# Nanobody replacements against a PTS sugar transporter subunit IIA

Target, from a Planctomycetota bacterium: MRLSDLFGRKAFVLDLEATDRKGALRELVEAAKAAYGLTRLPVADVVDAIVAREKIGSTGLGRGVAIPHTKCETVKSVVGAFGRSAQGLDFNAVDGEPVYLLFLILASPAKEEEYMEARRCVAKAVLRPHFVKFARSARTPKEVEELFMEADEAAAPPKSADR

Starting nanobody: QVQLQESGGGLVQAGGSLRLSCVASGRIDDFDLMVWFRQAPGKERKFVAAIVDDDIVYAESVKGRFTISRDNAKNTVHLQMNSLKPEDTAVYYCHSSLAEDFGAYWGKGTQVTVSS

Structure prediction before any mutation:
């Protein structure tokens, strides 16, 4: 699974306006809905599901990154939206620091393996040296896209990726 | 449901070594992202080290002294801590952030105390 395919330019929100977690998640879910033509996506319900999941255990991994995610019946695949907040958001991250980068993942309940692979893909990318720094400082959507493609090239496809 | 259990803490003199273990049980598929955190009294939890597949990251304060490793056959992650300093005194927690429903899974912690 490629980071650059899961998080395409059409679903970037590089200047999140919201100053709180729920507002930022709403912006991202709206962006995913628009980018992937998900006309039946119940935005308010999806945001509420993500928030409820975050209260059980924050997806703020530390180092300025969160991977908010949920399953949704009206999604037939696995789709992503990438958000950036310059001021940072309180995500109750595990290190107590603000979150600047959000990797939203929405998945069909029928796509469990792809859903797990998508989250793994993001986790590996954000652990790369300088990835978070470059994602935060990128000036254009093209620079973000190039960063994601570079991360994909560095992550040689695992032998089991064909399954 | 994932359950995490840390062990291997104890009292050690400065310059000494300890090896922590985190045994995962339940439904962890392939140990995607495993993280060590530590919490000193009255402070927030701080990142120590993470492992996902072959990718490893350390906090700057522990680079060169701590080594994270994984034994997939035993669902176990280790933290080898060398050249320990009094500043390393904390409760050490294991955390999984990639399992289904599991951004919230923390172990109970294991105390590490480094005396000068």
């Amino acid at each position: 699974m490629r980071l650059s395919d899961l998080f395409g330019r059409k679903a970037f929100v590089l200047d999140l306006e919201a100053t709180d977690r729920k507002g930022a998640l709403r912006e991202l879910v709206e962006a995913a809905k628009a980018a992937y033509g998900l006309t039946r996506l119940p935005v308010a319900d999806v945001v509420d599901a993500i928030v409820a999941r975050e209260k059980i255990g924050s997806t703020g991994l530390g180092r300025g990154v969160a991977i908010p995610h949920t399953k949704c019946e009206t999604v037939k695949s696995v789709v992503g939206a990438f958000g950036r907040s310059a001021q940072g958001l309180d995500f109750n991250a595990v290190d107590g620091e603000p979150v600047y980068l959000l990797f939203l993942i929405l998945a069909s309940p029928a796509k469990e393996e792809e859903y797990m692979e998508a989250r793994r893909c993001v986790a590996k990318a954000v652990l790369r040296p300088h990835f978070v720094k470059f994602a935060r400082s990128a000036r254009t959507p093209k620079e973000v896209e190039e960063l994601f493609m570079e991360a994909d090239e560095a992550a040689a496809p695992p032998k089991s990726a064909d399954r | 449901q994932v359950q995490l259990q840390e062990s291997g803490g104890g009292l050690v003199q400065a310059g000494g070594s300890l090896r922590l273990s985190c045994v995962a049980s339940g439904r962890i598929d392939d140990f995607d992202l495993m993280v060590w955190f530590r919490q000193a009294p009255g402070k927030e939890r701080k990142f120590v080290a993470a492992i996902v597949d072959d990718d490893i990251v350390y906090a700057e304060s522990v680079k060169g002294r701590f080594t994270i490793s994984r034994d997939n056959a035993k669902n176990t992650v280790h933290l080898q801590m060398n050249s320990l300093k009094p500043e390393d005194t904390a409760v050490y927690y294991c955390h999984s952030s990639l399992a289904e429903d599991f951004g919230a899974y923390w172990g109970k912690g294991t105390q590490v105390t480094v005396s000068s």

The site under review includes the target's helical residues R53, M116, R119, R120, A123, K124 and L127, strand residue H69, and loop residues such as T59, L61 and R63. Nanobody numbering is sequential. Structures and outcomes are computed, with binding judged from predicted interfaces rather than measured.

Each round modifies the incumbent, the best design so far. The starting nanobody has no reliably modelled binding position.

## Round 1

L33→K in CDR1, with G103→T and A104→T in CDR3, decreases predicted affinity. Neither design docks convincingly, so contacts cannot explain the difference.

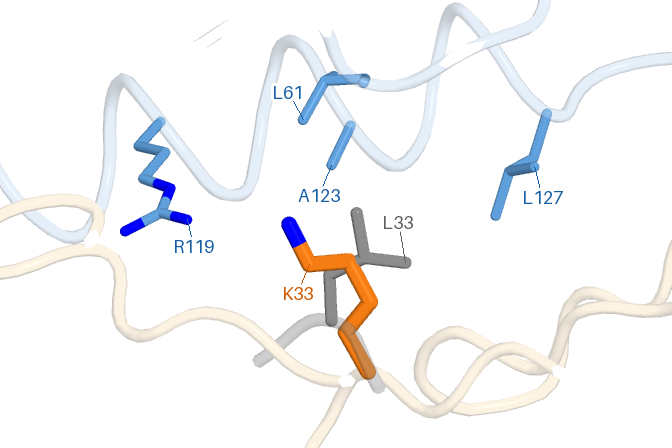
L33→K with target L61, R119, A123 and L127; close-ups show old side chains gray, new ones orange and target residues blue. In every panel, a dashed line is a polar contact in that particular model; only those that persist from model to model count as bonds in the text.

## Round 2

With D32→Y in CDR1 and L98→I and A104→D in CDR3, predicted affinity decreases. Placement remains uncertain, leaving the cause unknown.

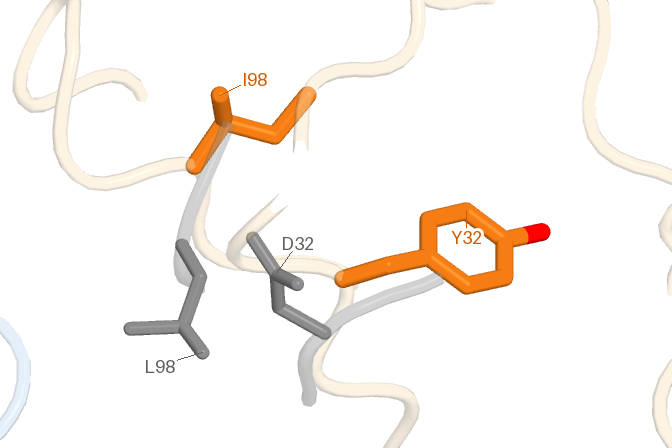
L98→I and D32→Y, with no target residue close enough to draw.

## Round 3

Combining D29→T in CDR1 with L98→P and E100→R in CDR3 also decreases predicted affinity. Again there is no dependable interface to interpret.

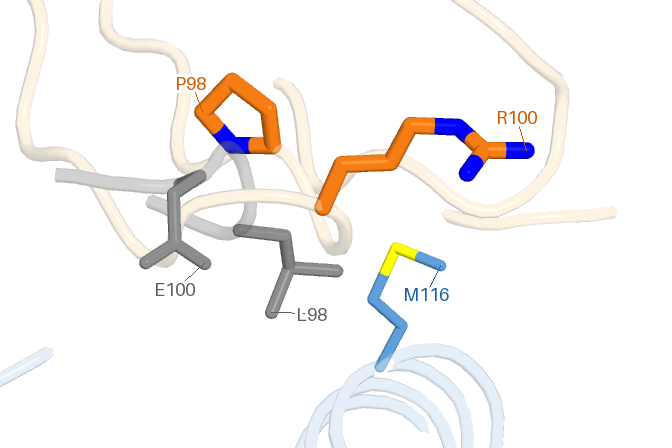
E100→R and L98→P with target M116.

## Round 4

V52→Q in CDR2 leaves predicted affinity essentially unchanged. The longer, polar side chain brings no settled pose, and the starting design remains the incumbent.

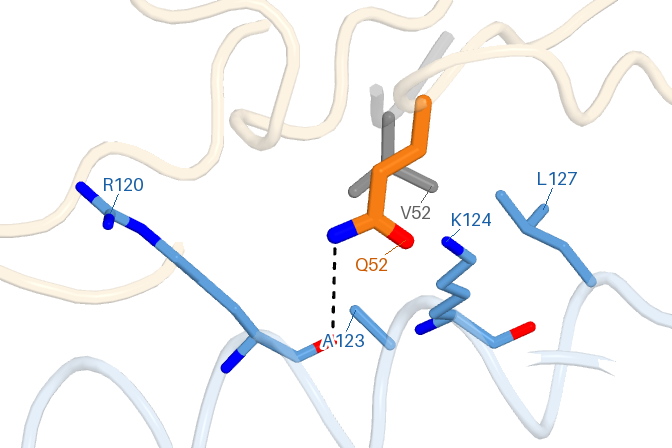
V52→Q with target R120, A123, K124 and L127.

## Round 5

V52→L increases predicted affinity sharply and is carried forward. A credible pose appears, with the leucine against target A123, K124 and L127. The small alanine, lysine's hydrocarbon stem and the target leucine offer a nonpolar patch. Valine is plausibly too short to cover it, and glutamine too polar.

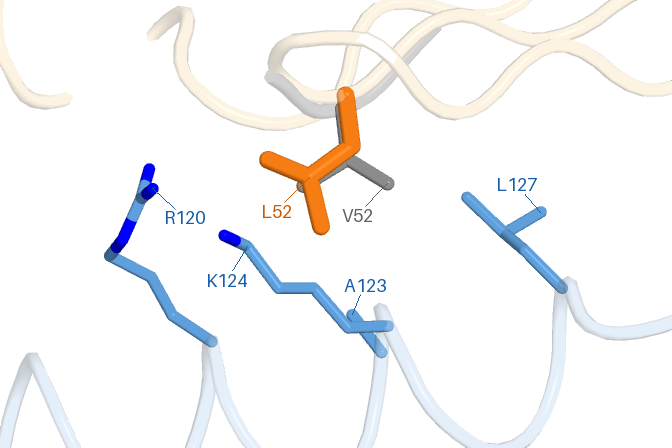
V52→L with target R120, A123, K124 and L127.

## Round 6

Predicted affinity decreases with the CDR3 replacements A99→I, E100→R and F102→W. The tryptophan, unlike the unengaged phenylalanine, meets target T59, H69 and R119 and makes a backbone hydrogen bond to target R53. However, binder position 100 loses its salt bridges to target R53 and R119, I99 only grazes R119, and binder L98 leaves target R120 and A123. These losses may outweigh the gains.

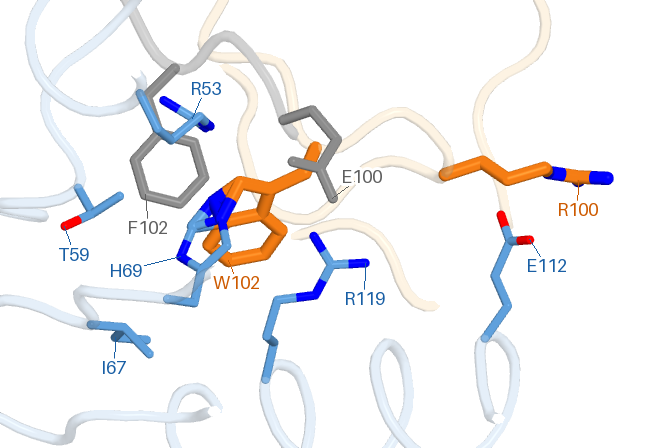
F102→W and E100→R with target R53, T59, I67, H69, E112 and R119.

## Round 7

L98→W and E100→Y in CDR3 decrease predicted affinity steeply. The pose becomes unreliable. In the incumbent, L98 lies against target R119, R120 and A123 while E100 pairs with arginines, so added bulk, lost charge or both could be responsible.

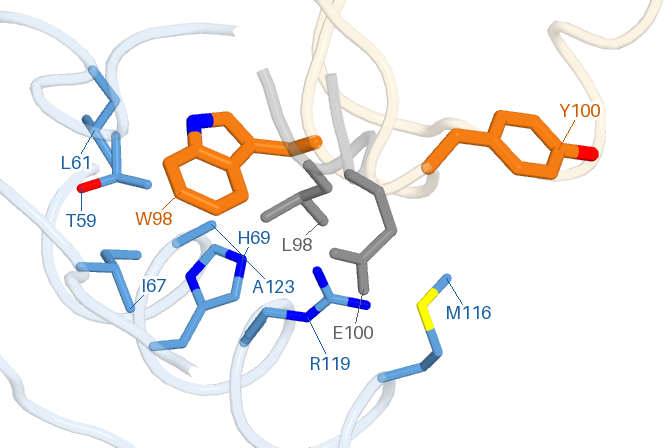
L98→W and E100→Y with target T59, L61, I67, H69, M116, R119 and A123.

## Round 8

A large decrease in predicted affinity follows D53→N in CDR2 with D101→L and G103→A in CDR3. Binder D53 bridges to target R120 and K124, whereas neutral asparagine holds no lasting contact. L101 and A103 merely brush the target, and binder E100 loses its bridge to target R53. Lost charge pairing is a likely cause, though no replacement is isolated.

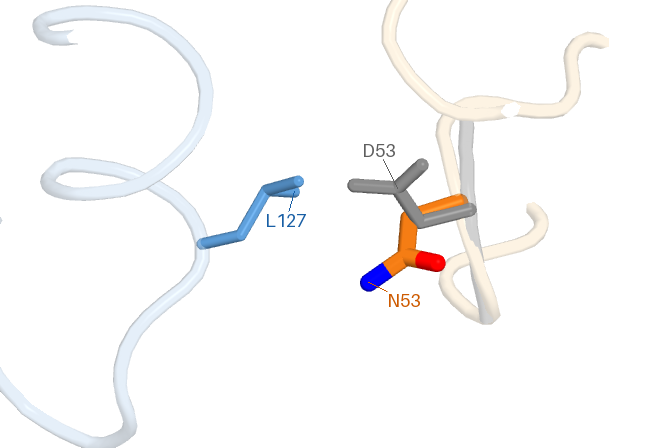
D53→N with target L127.

## Round 9

F102→L in CDR3 makes no appreciable difference to predicted affinity, and the incumbent stays. Phenylalanine has no stable contact in this pose and leucine only skims target I56, so little is gained or lost.

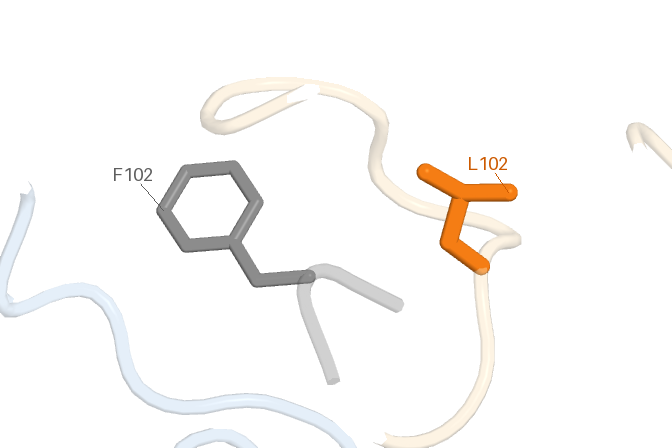
F102→L, with no target residue close enough to draw.

## Round 10

Pairing D32→R in CDR1 with D101→W in CDR3 greatly decreases predicted affinity. The nanobody no longer docks reliably. Binder D32 lightly touches target R120 in the incumbent, so arginine there may be repelled. Tryptophan's bulk at the previously unengaged position 101 could also interfere.

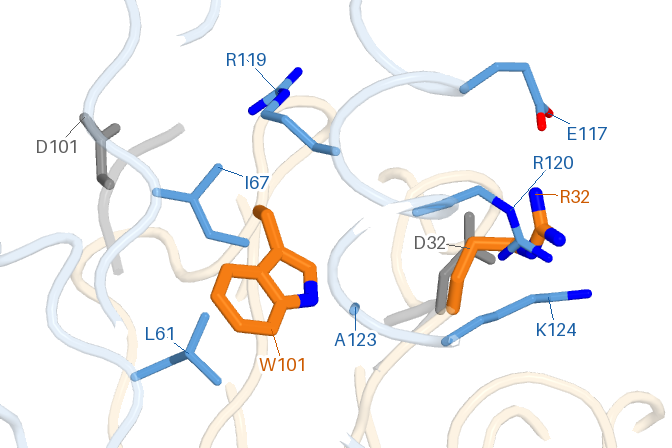
D101→W and D32→R on the incumbent's pose, with target L61, I67, E117, R119, R120, A123 and K124.

## Round 11

V57→L in CDR2 and E100→R in CDR3 increase predicted affinity, and both enter the incumbent. The longer leucine keeps valine's contact with target L127 and also reaches R63. Binder position 100 trades bridges to target R53 and R119 for one to E113, and lies along M116. Binder F102 now engages target R53, Y115 and R119, although L98 leaves A123.

E100→R also appears in the unsuccessful rounds 3 and 6, so its value may depend on the accompanying residues.

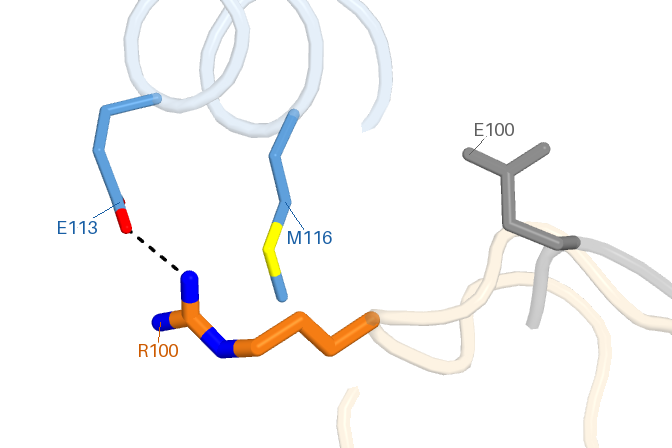
E100→R with target E113 and M116.

## Round 12

Together, F31→D in CDR1, D55→E in CDR2 and G103→L in CDR3 produce a large increase in predicted affinity. All are kept. D31 forms a salt bridge to target R120, where phenylalanine had no steady partner, while binder D32 loses its own. E55 extends aspartate's contact with target L127 to K124, and L103 lightly meets target R53 and I56.

Elsewhere, binder D54 bridges to K124, A50 reaches L127 and F102 reaches T59, while R100 loses E113 and L98 loses packing with R119. Acids suit this basic helix, but the credit cannot be divided.

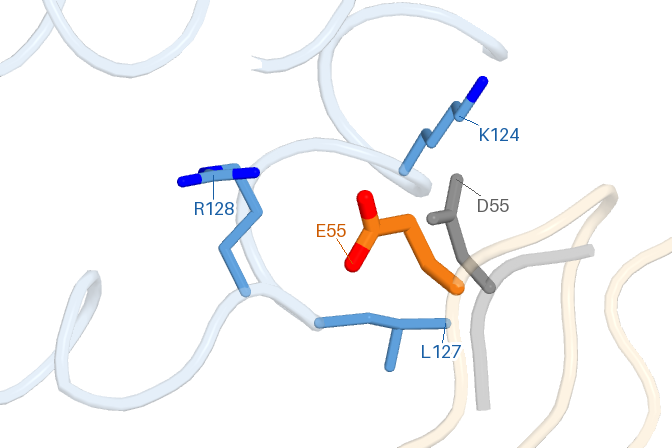
D55→E with target K124, L127 and R128.

## Round 13

Predicted affinity decreases heavily with S97→K and D101→Y in CDR3. Lysine firms up serine's faint contact with target L61 and hydrogen-bonds to the backbone of S58. Tyrosine, like aspartate, only grazes target R53 and R119, and binder F37 leaves target D95. These contacts explain little, although the more positive loop may sit poorly beside the target's arginines.

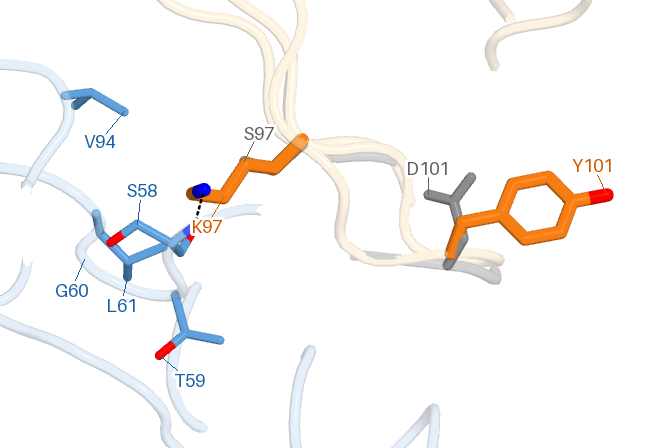
S97→K and D101→Y with target S58, T59, G60, L61 and V94.

## Round 14

D54→E in CDR2 and R100→M in CDR3 bring a steep decrease in predicted affinity. Methionine improves on arginine's light contacts, resting on target M116 with a backbone hydrogen bond to R119. But E54 loses aspartate's bridge to target K124, and binder A50 leaves L127. That bridge may depend on side-chain length as well as charge.

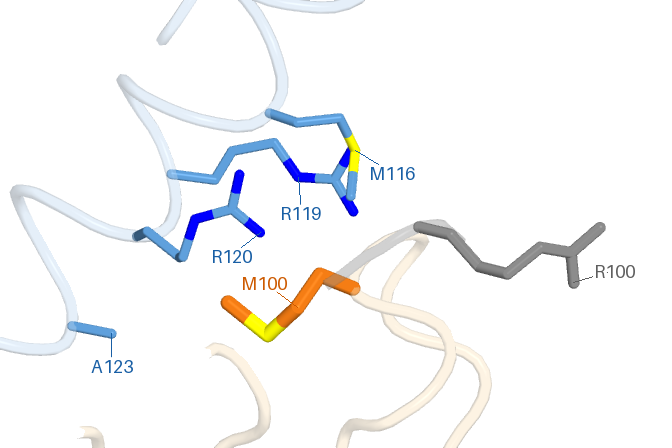
R100→M with target M116, R119, R120 and A123.

## Round 15

On its own, L103→Q in CDR3 decreases predicted affinity sharply. Leucine only brushes target R53 and I56, and glutamine only I56. Neighbouring binder F102, however, loses target T59 and L61, even as L98 regains R119. Leucine may therefore act indirectly, holding the aromatic ring in place.

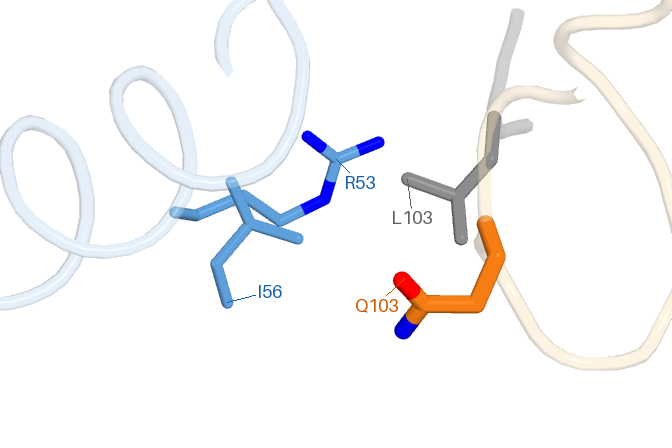
L103→Q with target R53 and I56.

## Round 16

With S97→L, A99→I and F102→W in CDR3, predicted affinity increases, and all are retained. I99 rests against target R119 and R120, where alanine only skimmed M116 and R119. W102 keeps phenylalanine's contacts and backbone hydrogen bond, and its larger ring adds packing with target R53. Binder R100 settles onto M116. L97 has no lasting contact, and binder F37 and H95 lose target D95 and V94, respectively.

A99→I and F102→W also feature in round 6's decrease, so any benefit probably depends on context.

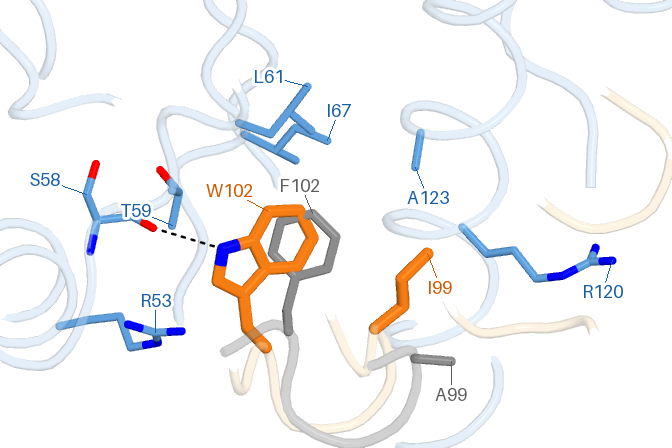
F102→W and A99→I with target R53, S58, T59, L61, I67, R120 and A123.

## What the target wants

The round 16 design is the best overall, with a confidently modelled interface and far higher predicted affinity than the start.

Final nanobody: QVQLQESGGGLVQAGGSLRLSCVASGRIDDDDLMVWFRQAPGKERKFVAAILDDEILYAESVKGRFTISRDNAKNTVHLQMNSLKPEDTAVYYCHSLLIRDWLAYWGKGTQVTVSS

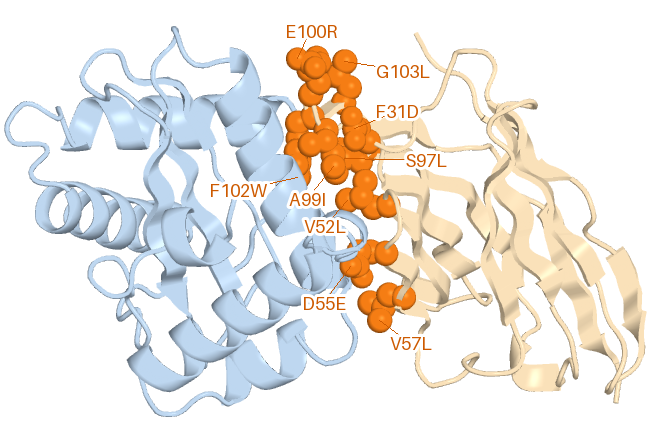
The final complex, with the target pale blue, the binder pale orange and changed side chains as orange spheres.

The predictions favor nonpolar cover for target A123, K124 and L127, centred on binder L52 and supported by A50, L57 and the stem of E55. Around it they favor aspartates at binder positions 31, 53 and 54, pairing with target R120 and K124.

In CDR3, the favored combination puts I99 against target R119 and R120, R100 at target E113 and M116, and a large aromatic at 102 among target R53, T59, L61, I67, H69 and R119, with leucine beside it at 103. Framework F37 and F47 add contacts with target V94 and R63.

The clearest thing to avoid is glutamine at binder position 52 or 103, where leucine is predicted to do far better. Evidence from combined replacements also cautions against neutralizing D53, lengthening D54, putting arginine at 32, or placing bulky aromatics at 98 or 101.